Nanobody edits against a HigA family antidote protein

The target, a HigA family addiction module antidote protein from Alphaproteobacteria: MSMAKPSRPGEMIKNMLDELEITVTAAAKALKVARQTLNNLLNNEGASISPEMALRLEVVLGSTAGNWLRMQANYDEFSIRKNAGKIQKGLKKIDSEAA

The starting nanobody: QVQLQESGGGLVQAGGSLRLSCAASGTNIRIIYNGWYRQAPGKEREFVAAISYFGFTEYADSVKGRFTISRDNAKNTVYLQMNSLKPEDTAVYYCAVYAYNRREDAFNYYWGQGTQVTVSS

The two are predicted to dock like this:
């Protein structure tokens, strides 16, 4: 559910293409991107959706650019939480008692 | 061949409700998203609602809170529940399907013939 690891958007797209039997070549052509660019998004755990790609996806695969970007943001937040202790070490909240 | 069959239109009093249906058929298509559009006399066709492959919904501002789009994947049917209808909702409502055609290896829009919705005051 929403408390579990969110899906990586590239993985969601890959699963959609597989289920709908859409070839990577056809999807890349429709998106007007190189096939290798799309393959990288689908298969590279580090790949993310850019704002430009989100607009292309809105037209070709539906939904909205905003929804695509929110999926990416949710995934990114989940991923960075693994390092929260390390990244946040030594950082302090602004102390409201001084107000 | 792809066929879209709309139903559920008609005449209704202001404040009433209607439910539109659009059944899609075709052996070589894979539906990417479904939508409803409408066109009133003398006006351009305008977006009403859409539902994506992943189930995300979008609505025109003029219908938010009153209209609900839903989908029955087993029947390849999309529905538009229209509540609190107003005279300004009077239009021909068109079903649209954006789909991948496996035979053509291409993405296409498919449109229904439209169903008339008339809301009397």
């Amino acid at each position: 559910m929403s408390m579990a690891k969110p899906s990586r958007p590239g993985e969601m797209i890959k699963n959609m293409l597989d289920e709908l039997e859409i070839t990577v070549t056809a999807a890349a052509k429709a998106l007007k991107v190189a096939r290798q660019t799309l393959n990288n998004l689908l298969n590279n755990e580090g790949a993310s959706i850019s704002p430009e790609m989100a607009l292309r996806l809105e037209v070709v695969l539906g939904s909205t650019a905003g929804n695509w970007l929110r999926m990416q943001a949710n995934y990114d937040e989940f991923s960075i939480r693994k390092n929260a202790g390390k990244i946040q070490k030594g950082l302090k909240k602004i102390d409201s008692e001084a107000a | 061949q792809v066929q879209l069959q709309e139903s559920g239109g008609g005449l209704v009093q202001a404040g009433g409700s209607l439910r539109l249906s659009c059944a899609a058929s075709g052996t070589n298509i894979r539906i990417i998203y479904n939508g409803w559009y409408r066109q009133a006399p003398g006006k351009e066709r305008e977006f009403v609602a859409a539902i994506s492959y992943f189930g995300f919904t979008e609505y025109a501002d003029s219908v938010k809170g009153r209209f609900t789009i839903s989908r029955d994947n087993a029947k390849n049917t999309v529905y538009l529940q229209m509540n609190s209808l107003k005279p300004e909702d009077t239009a021909v409502y068109y079903c649209a399907v954006y789909a991948y055609n496996r035979r053509e290896d291409a993405f296409n829009y498919y449109w229904g013939q439209g169903t008339q919705v008339t809301v009397s005051s």

Residues are numbered sequentially along each chain, without an antibody numbering scheme. The target's site is largely nonpolar, with M12, M16, L20, A26, A30, V60, L61 and W68 in helices alongside charged E19 and K29, and E21, I22, T23 and S63 in loops. The nanobody meets it with all three binding loops, CDR1, CDR2 and CDR3. Every structure and every shift in binding here comes from computation, not experiment. Each design is made from and compared with the current lead, initially the starting nanobody.

What does I32F+R102N+F107Y do to CDR1 and CDR3? Predicted affinity falls sharply. In the current lead, I32 rests against the target's M16 and L61, R102 forms a salt bridge with its E21, and F107 lies on its I22, A30 and V60. The edits remove a charge and enlarge two nonpolar side chains, but the design cannot be placed reliably, so the cause stays open.

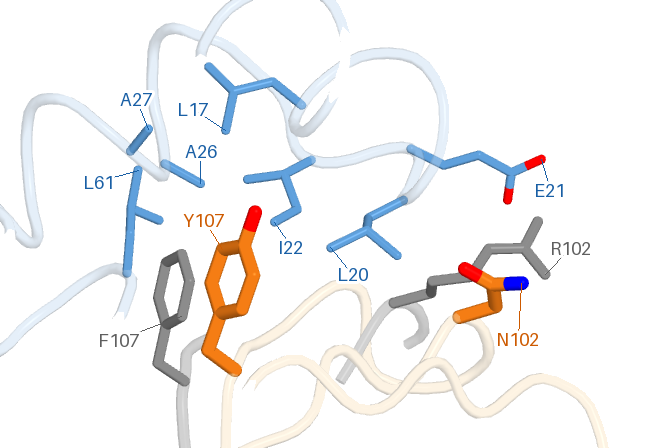
F107Y and R102N overlaid on the earlier pose near target E21, I22 and L61, with old side chains gray, new ones orange and target residues blue. The close-ups each come from a single predicted structure, whose polar contacts are dashed; the text counts only contacts that most of the models share.

How does Y98D+R102G+D105T, all in CDR3, fare? It is predicted to be severely damaging. Y98 normally touches the target's V60 and hydrogen-bonds to its backbone, while D105 skims its T23 and A26. Losing the ring and the R102 salt bridge could both matter, but no dependable pose emerges.

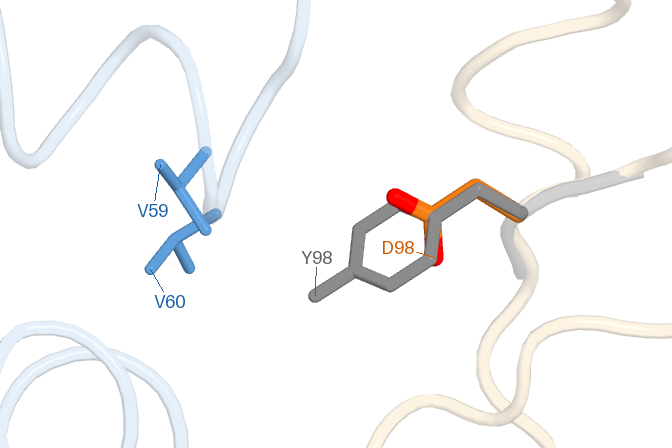
Y98D overlaid on the earlier pose beside target V59 and V60.

What about Y100L in CDR3? The design scores below the current lead in the prediction. Leucine still touches the target's I22, as tyrosine does, but the nanobody's S52 loses target S63 and its F107 loses target V60. A new hydrogen bond from R30 to the backbone of target L20 apparently does not compensate.

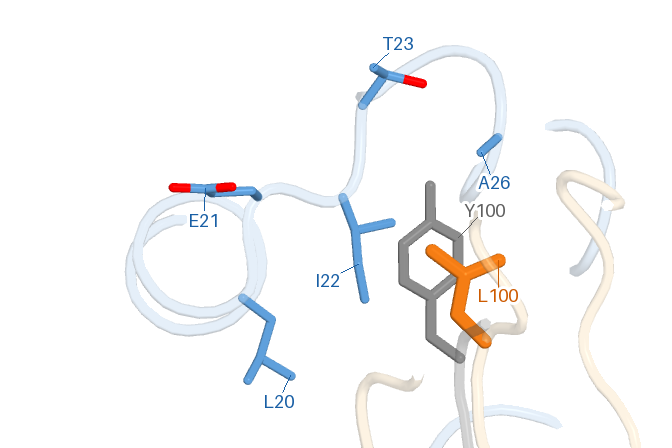
Y100L beside target E21, I22 and A26.

What follows from reversing a CDR2 charge with E58K? The edit is predicted to be tolerated, and the current lead stays. The glutamate only grazes the target's T64, and lysine finds no lasting partner. Gains and losses elsewhere seem to cancel.

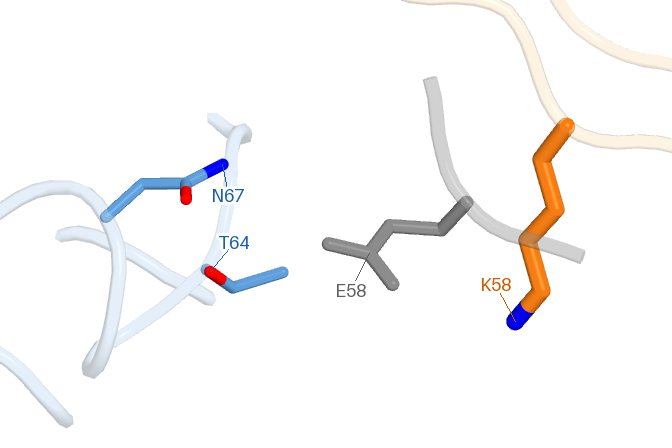
E58K near target T64 and N67.

How does a larger ring in CDR2, Y53W, compare? Predicted affinity holds about level. Tyrosine covers the target's M16 and L20 and hydrogen-bonds to its E19. Tryptophan lies against all three without that bond, suggesting that broad aromatic contact can stand in for the hydroxyl. The edit is not kept.

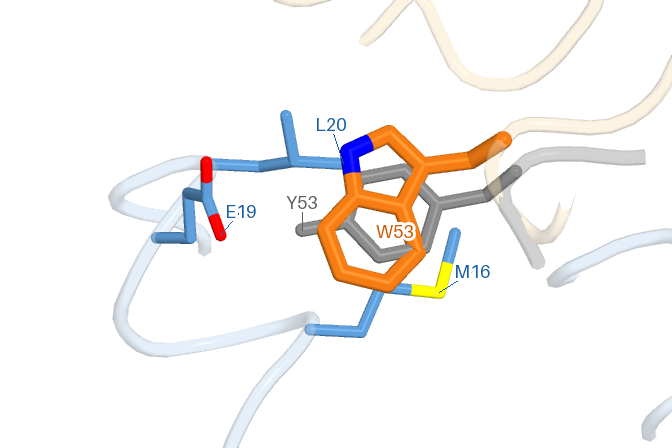
Y53W against target M16, E19 and L20.

What does E58N bring to CDR2? The predicted effect is neutral, so the current lead is unchanged. Asparagine brushes the target's T64 just as glutamate does, and a residue at the rim plausibly has little need of its charge.

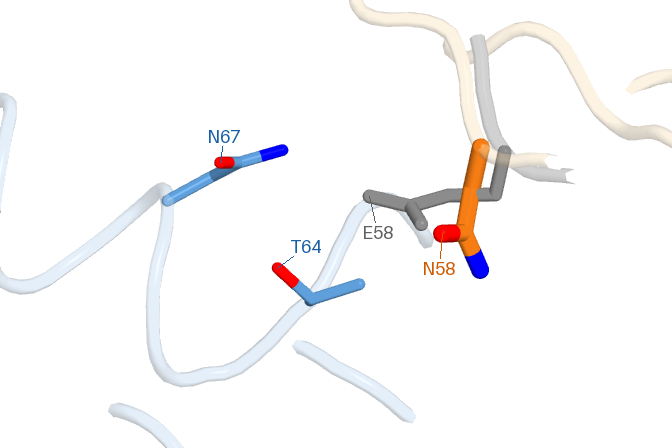
E58N near target T64 and N67.

What happens with Y33H in CDR1? Predicted affinity hardly moves, and the edit is set aside. Tyrosine rests on the target's G62, which the smaller histidine only skims, while the nanobody's D105 gains a hydrogen bond to target T23. The full tyrosine ring appears dispensable.

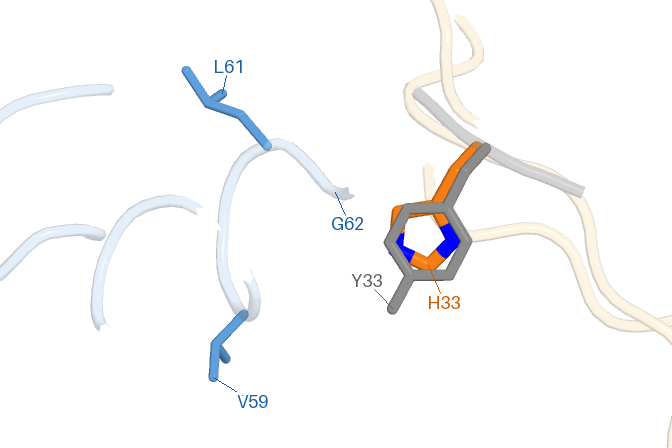
Y33H near target V59, L61 and G62.

How does E58K+A106E+F107I fare across CDR2 and CDR3? Predicted affinity rises, and this becomes the current lead. The nanobody's K58 lightly meets the target's own E58, and E106 approaches target K29 where alanine had no steady partner, so both bring opposite charges near each other. I107 skims target I22, A26 and A30, replacing the firmer phenylalanine contact. Meanwhile I32 shifts from target M16 to I22, and Y100 gains target E21. This design alone cannot divide the credit.

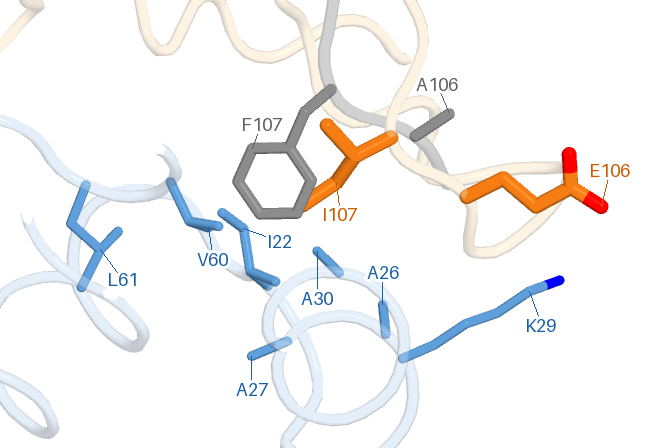
F107I and A106E near target I22, A26, K29 and A30.

What does the reversal I107F do? Its predicted effect is negative. Phenylalanine presses more closely on the target's I22 and A30, but I32 returns from target I22 to M16, Y100 loses target E21, and D105 no longer lies against target T23. Isoleucine therefore contributes in this background, perhaps by letting neighboring residues settle.

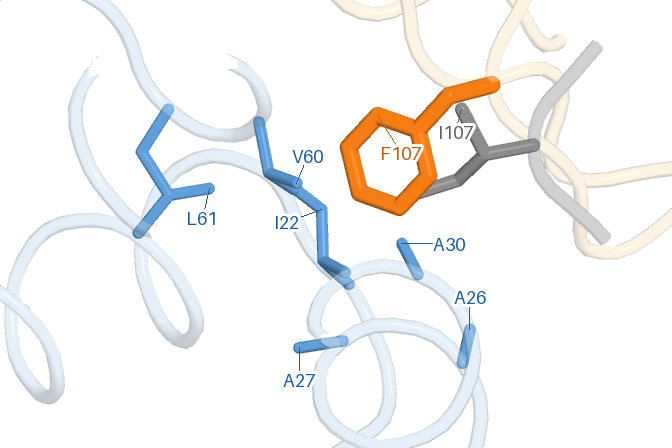
I107F near target I22, A26 and A30.

What comes of adding a hydroxyl in CDR2 with F56Y? The design scores about level with the current lead in the prediction and is not adopted. Phenylalanine touches the target's G62 and S63, while tyrosine keeps only S63, with no evident partner for its hydroxyl.

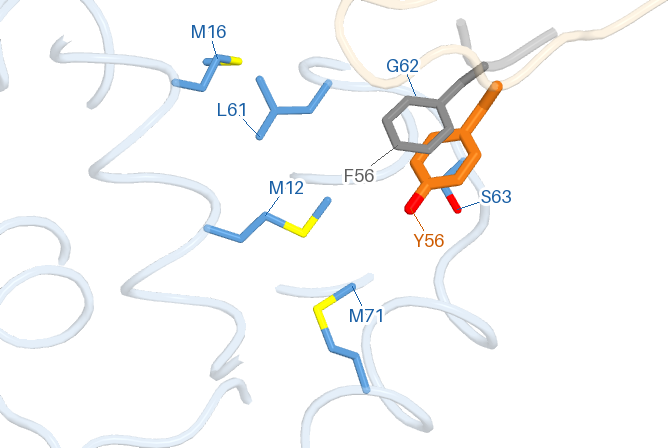
F56Y beside target G62 and S63.

How does Y100N in CDR3 compare? Predicted affinity falls. Tyrosine spans the target's E21, I22 and A26. Asparagine keeps I22 and hydrogen-bonds to the E21 backbone but gives up A26. Since leucine also loses ground here, the ring's breadth probably matters.

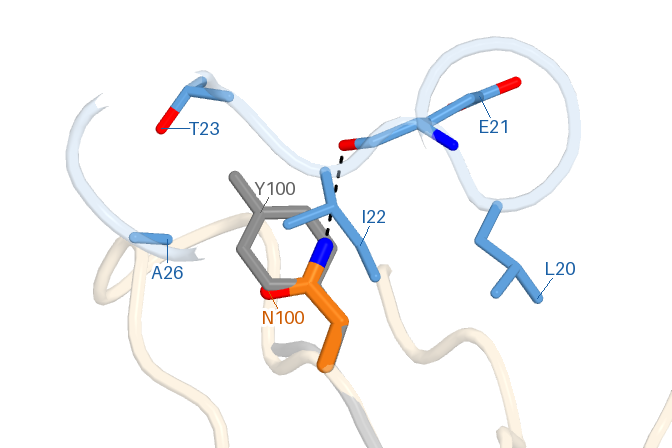
Y100N beside target E21, I22 and A26.

What does Y33L+R102K+D105Y do to CDR1 and CDR3? The predicted effect is strongly negative. In the current lead, Y33 touches the target's L61 and G62 and hydrogen-bonds to the G62 backbone, whereas leucine merely brushes V59 and G62. K102 preserves the salt bridge to target E21, while Y105 touches target T23 without aspartate's hydrogen bond. The lost hydrogen bonds are plausible causes, though no edit is isolated.

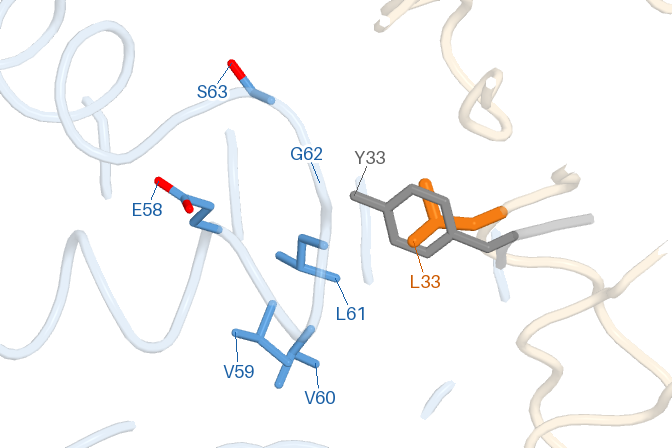
Y33L near target V59, L61 and G62.

What about Y33F+S52R+I107T, one edit in each loop? It scores far below the current lead in the prediction. F33 lacks the hydroxyl that bonds to the target's backbone and only grazes its V59. Bulky, charged R52 reaches target G62, where serine only skimmed L61. The more polar T107 retains just a faint contact with target A30. Any of these could contribute.

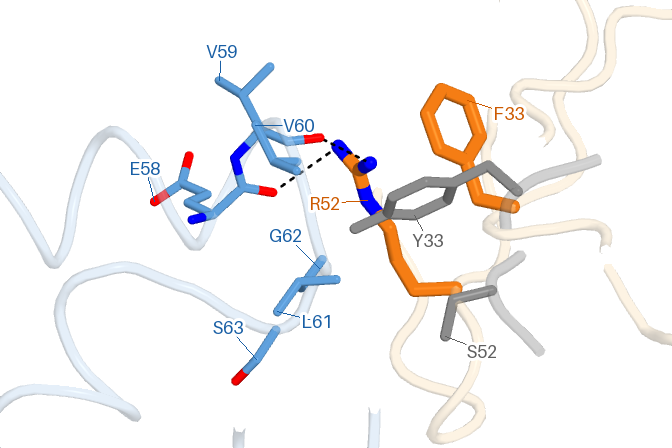
Y33F and S52R near target V59, L61 and G62.

How does Y53V+F54L+D105N fare in CDR2 and CDR3? Predicted affinity drops steeply. Y53 and F54 together cover the target's M16, E19 and L20, but V53 reaches only L20 and L54 only M16, and the hydrogen bond to E19 disappears. N105 still hydrogen-bonds to target T23. Reduced coverage of the helix is the likeliest explanation, although the edits come together.

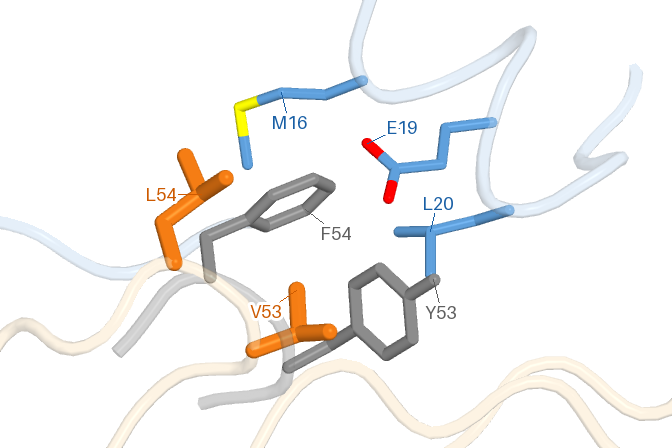
F54L and Y53V against target M16, E19 and L20.

What follows from F56Q+Y98F+E106S in the same two loops? The combination is predicted to be tolerated, without displacing the current lead. Q56 adds a hydrogen bond to the target's S63, F98 touches its V60 as tyrosine does, and S106 trades a light contact with its K29 for one with A26. These positions seem permissive, though opposing effects could be cancelling.

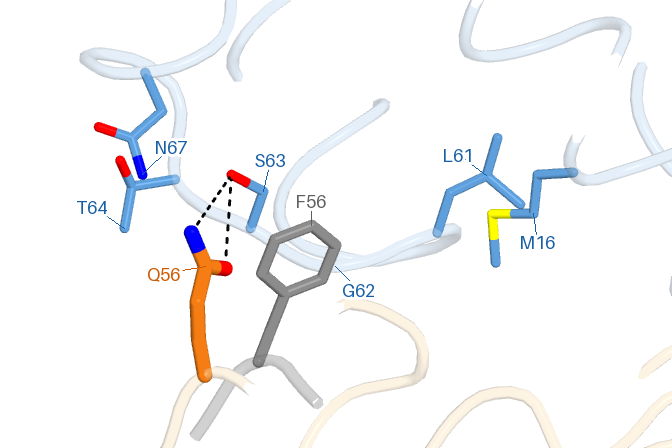
F56Q near target G62 and S63.

What does Y33N do in CDR1? It is predicted to be advantageous and becomes the current lead. Tyrosine's contacts with the target's L61 and G62 give way to a hydrogen bond from asparagine to the backbone of target V60, and F54 gains target L61. A compact amide may suit this stretch of backbone better than a long ring.

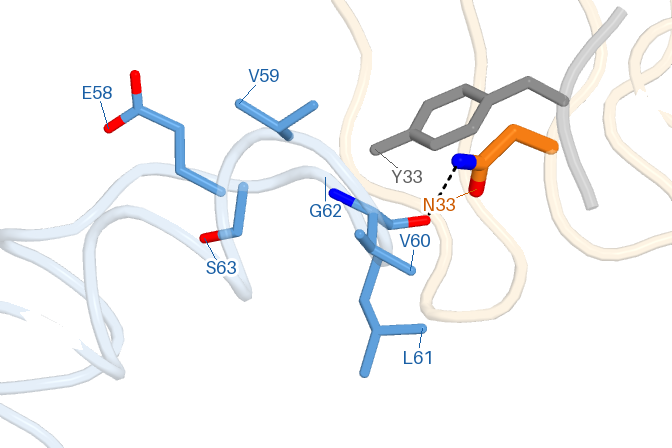
Y33N near target V60, L61 and G62.

How does Y53L in CDR2 compare? Predicted affinity falls a long way. Tyrosine covers the target's M16, E19 and L20, while leucine reaches only L20. N33 also loses its backbone hydrogen bond, and F54 loses target M12 and L61. With tryptophan tolerated earlier, this suggests that a broad ring here supports the surrounding interface.

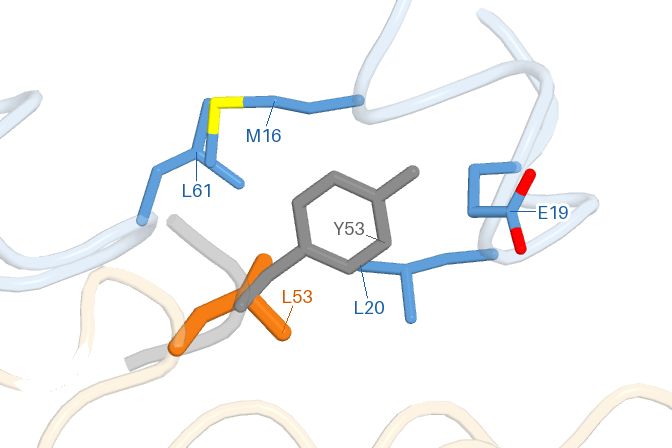
Y53L against target M16, E19 and L20.

What happens with the isomer swap I32L in CDR1? The design scores below the current lead in the prediction. Both side chains touch the target's I22, but N33 loses its backbone hydrogen bond, Y53 loses target M16, and F54 loses target M12. Branching close to the backbone may help isoleucine position the loop.

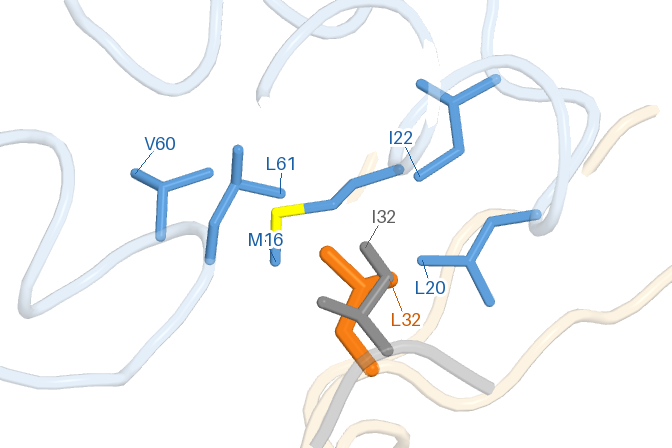
I32L near target M16, I22 and L61.

The best design overall carries Y33N+E58K+A106E+F107I. Its predicted affinity is far above that of the starting nanobody, and its interface is modelled with moderate confidence.

Its sequence: QVQLQESGGGLVQAGGSLRLSCAASGTNIRIINNGWYRQAPGKEREFVAAISYFGFTKYADSVKGRFTISRDNAKNTVYLQMNSLKPEDTAVYYCAVYAYNRREDEINYYWGQGTQVTVSS

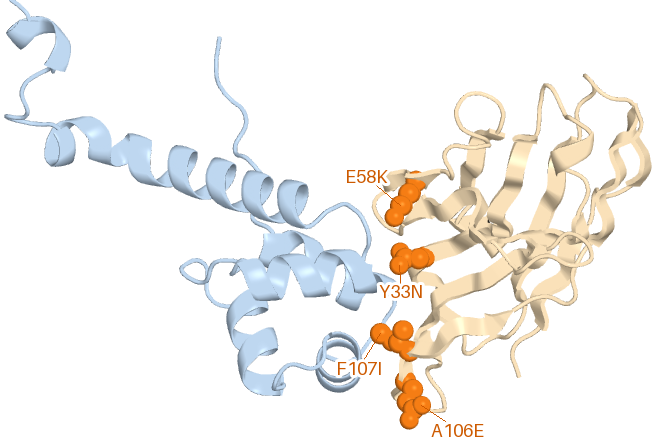
The whole final complex, with the target pale blue, the nanobody pale orange and side chains that differ from the start shown as orange spheres.

Against this target, the predictions favor broad aromatic side chains at nanobody position 53, over target M16, E19 and L20, and at 100, over target E21, I22 and A26. F54 covers target M12, M16, L61 and W68, though it is never changed alone. Isoleucine is preferred to leucine at 32 and to phenylalanine at 107, and asparagine is favored at 33, where it bonds to the backbone of target V60.

Polar contacts surround this core in the final model: R30 and R102 pair with target E21, E106 with target K29, and D105 with target T23. Their individual worth is unresolved, and positions 56, 58 and 106 appear to allow some variety. The predictions argue against shrinking the rings at 53 and 100, and against judging an edit only by its own contacts, since a closer fit at one position can come with losses at its neighbors.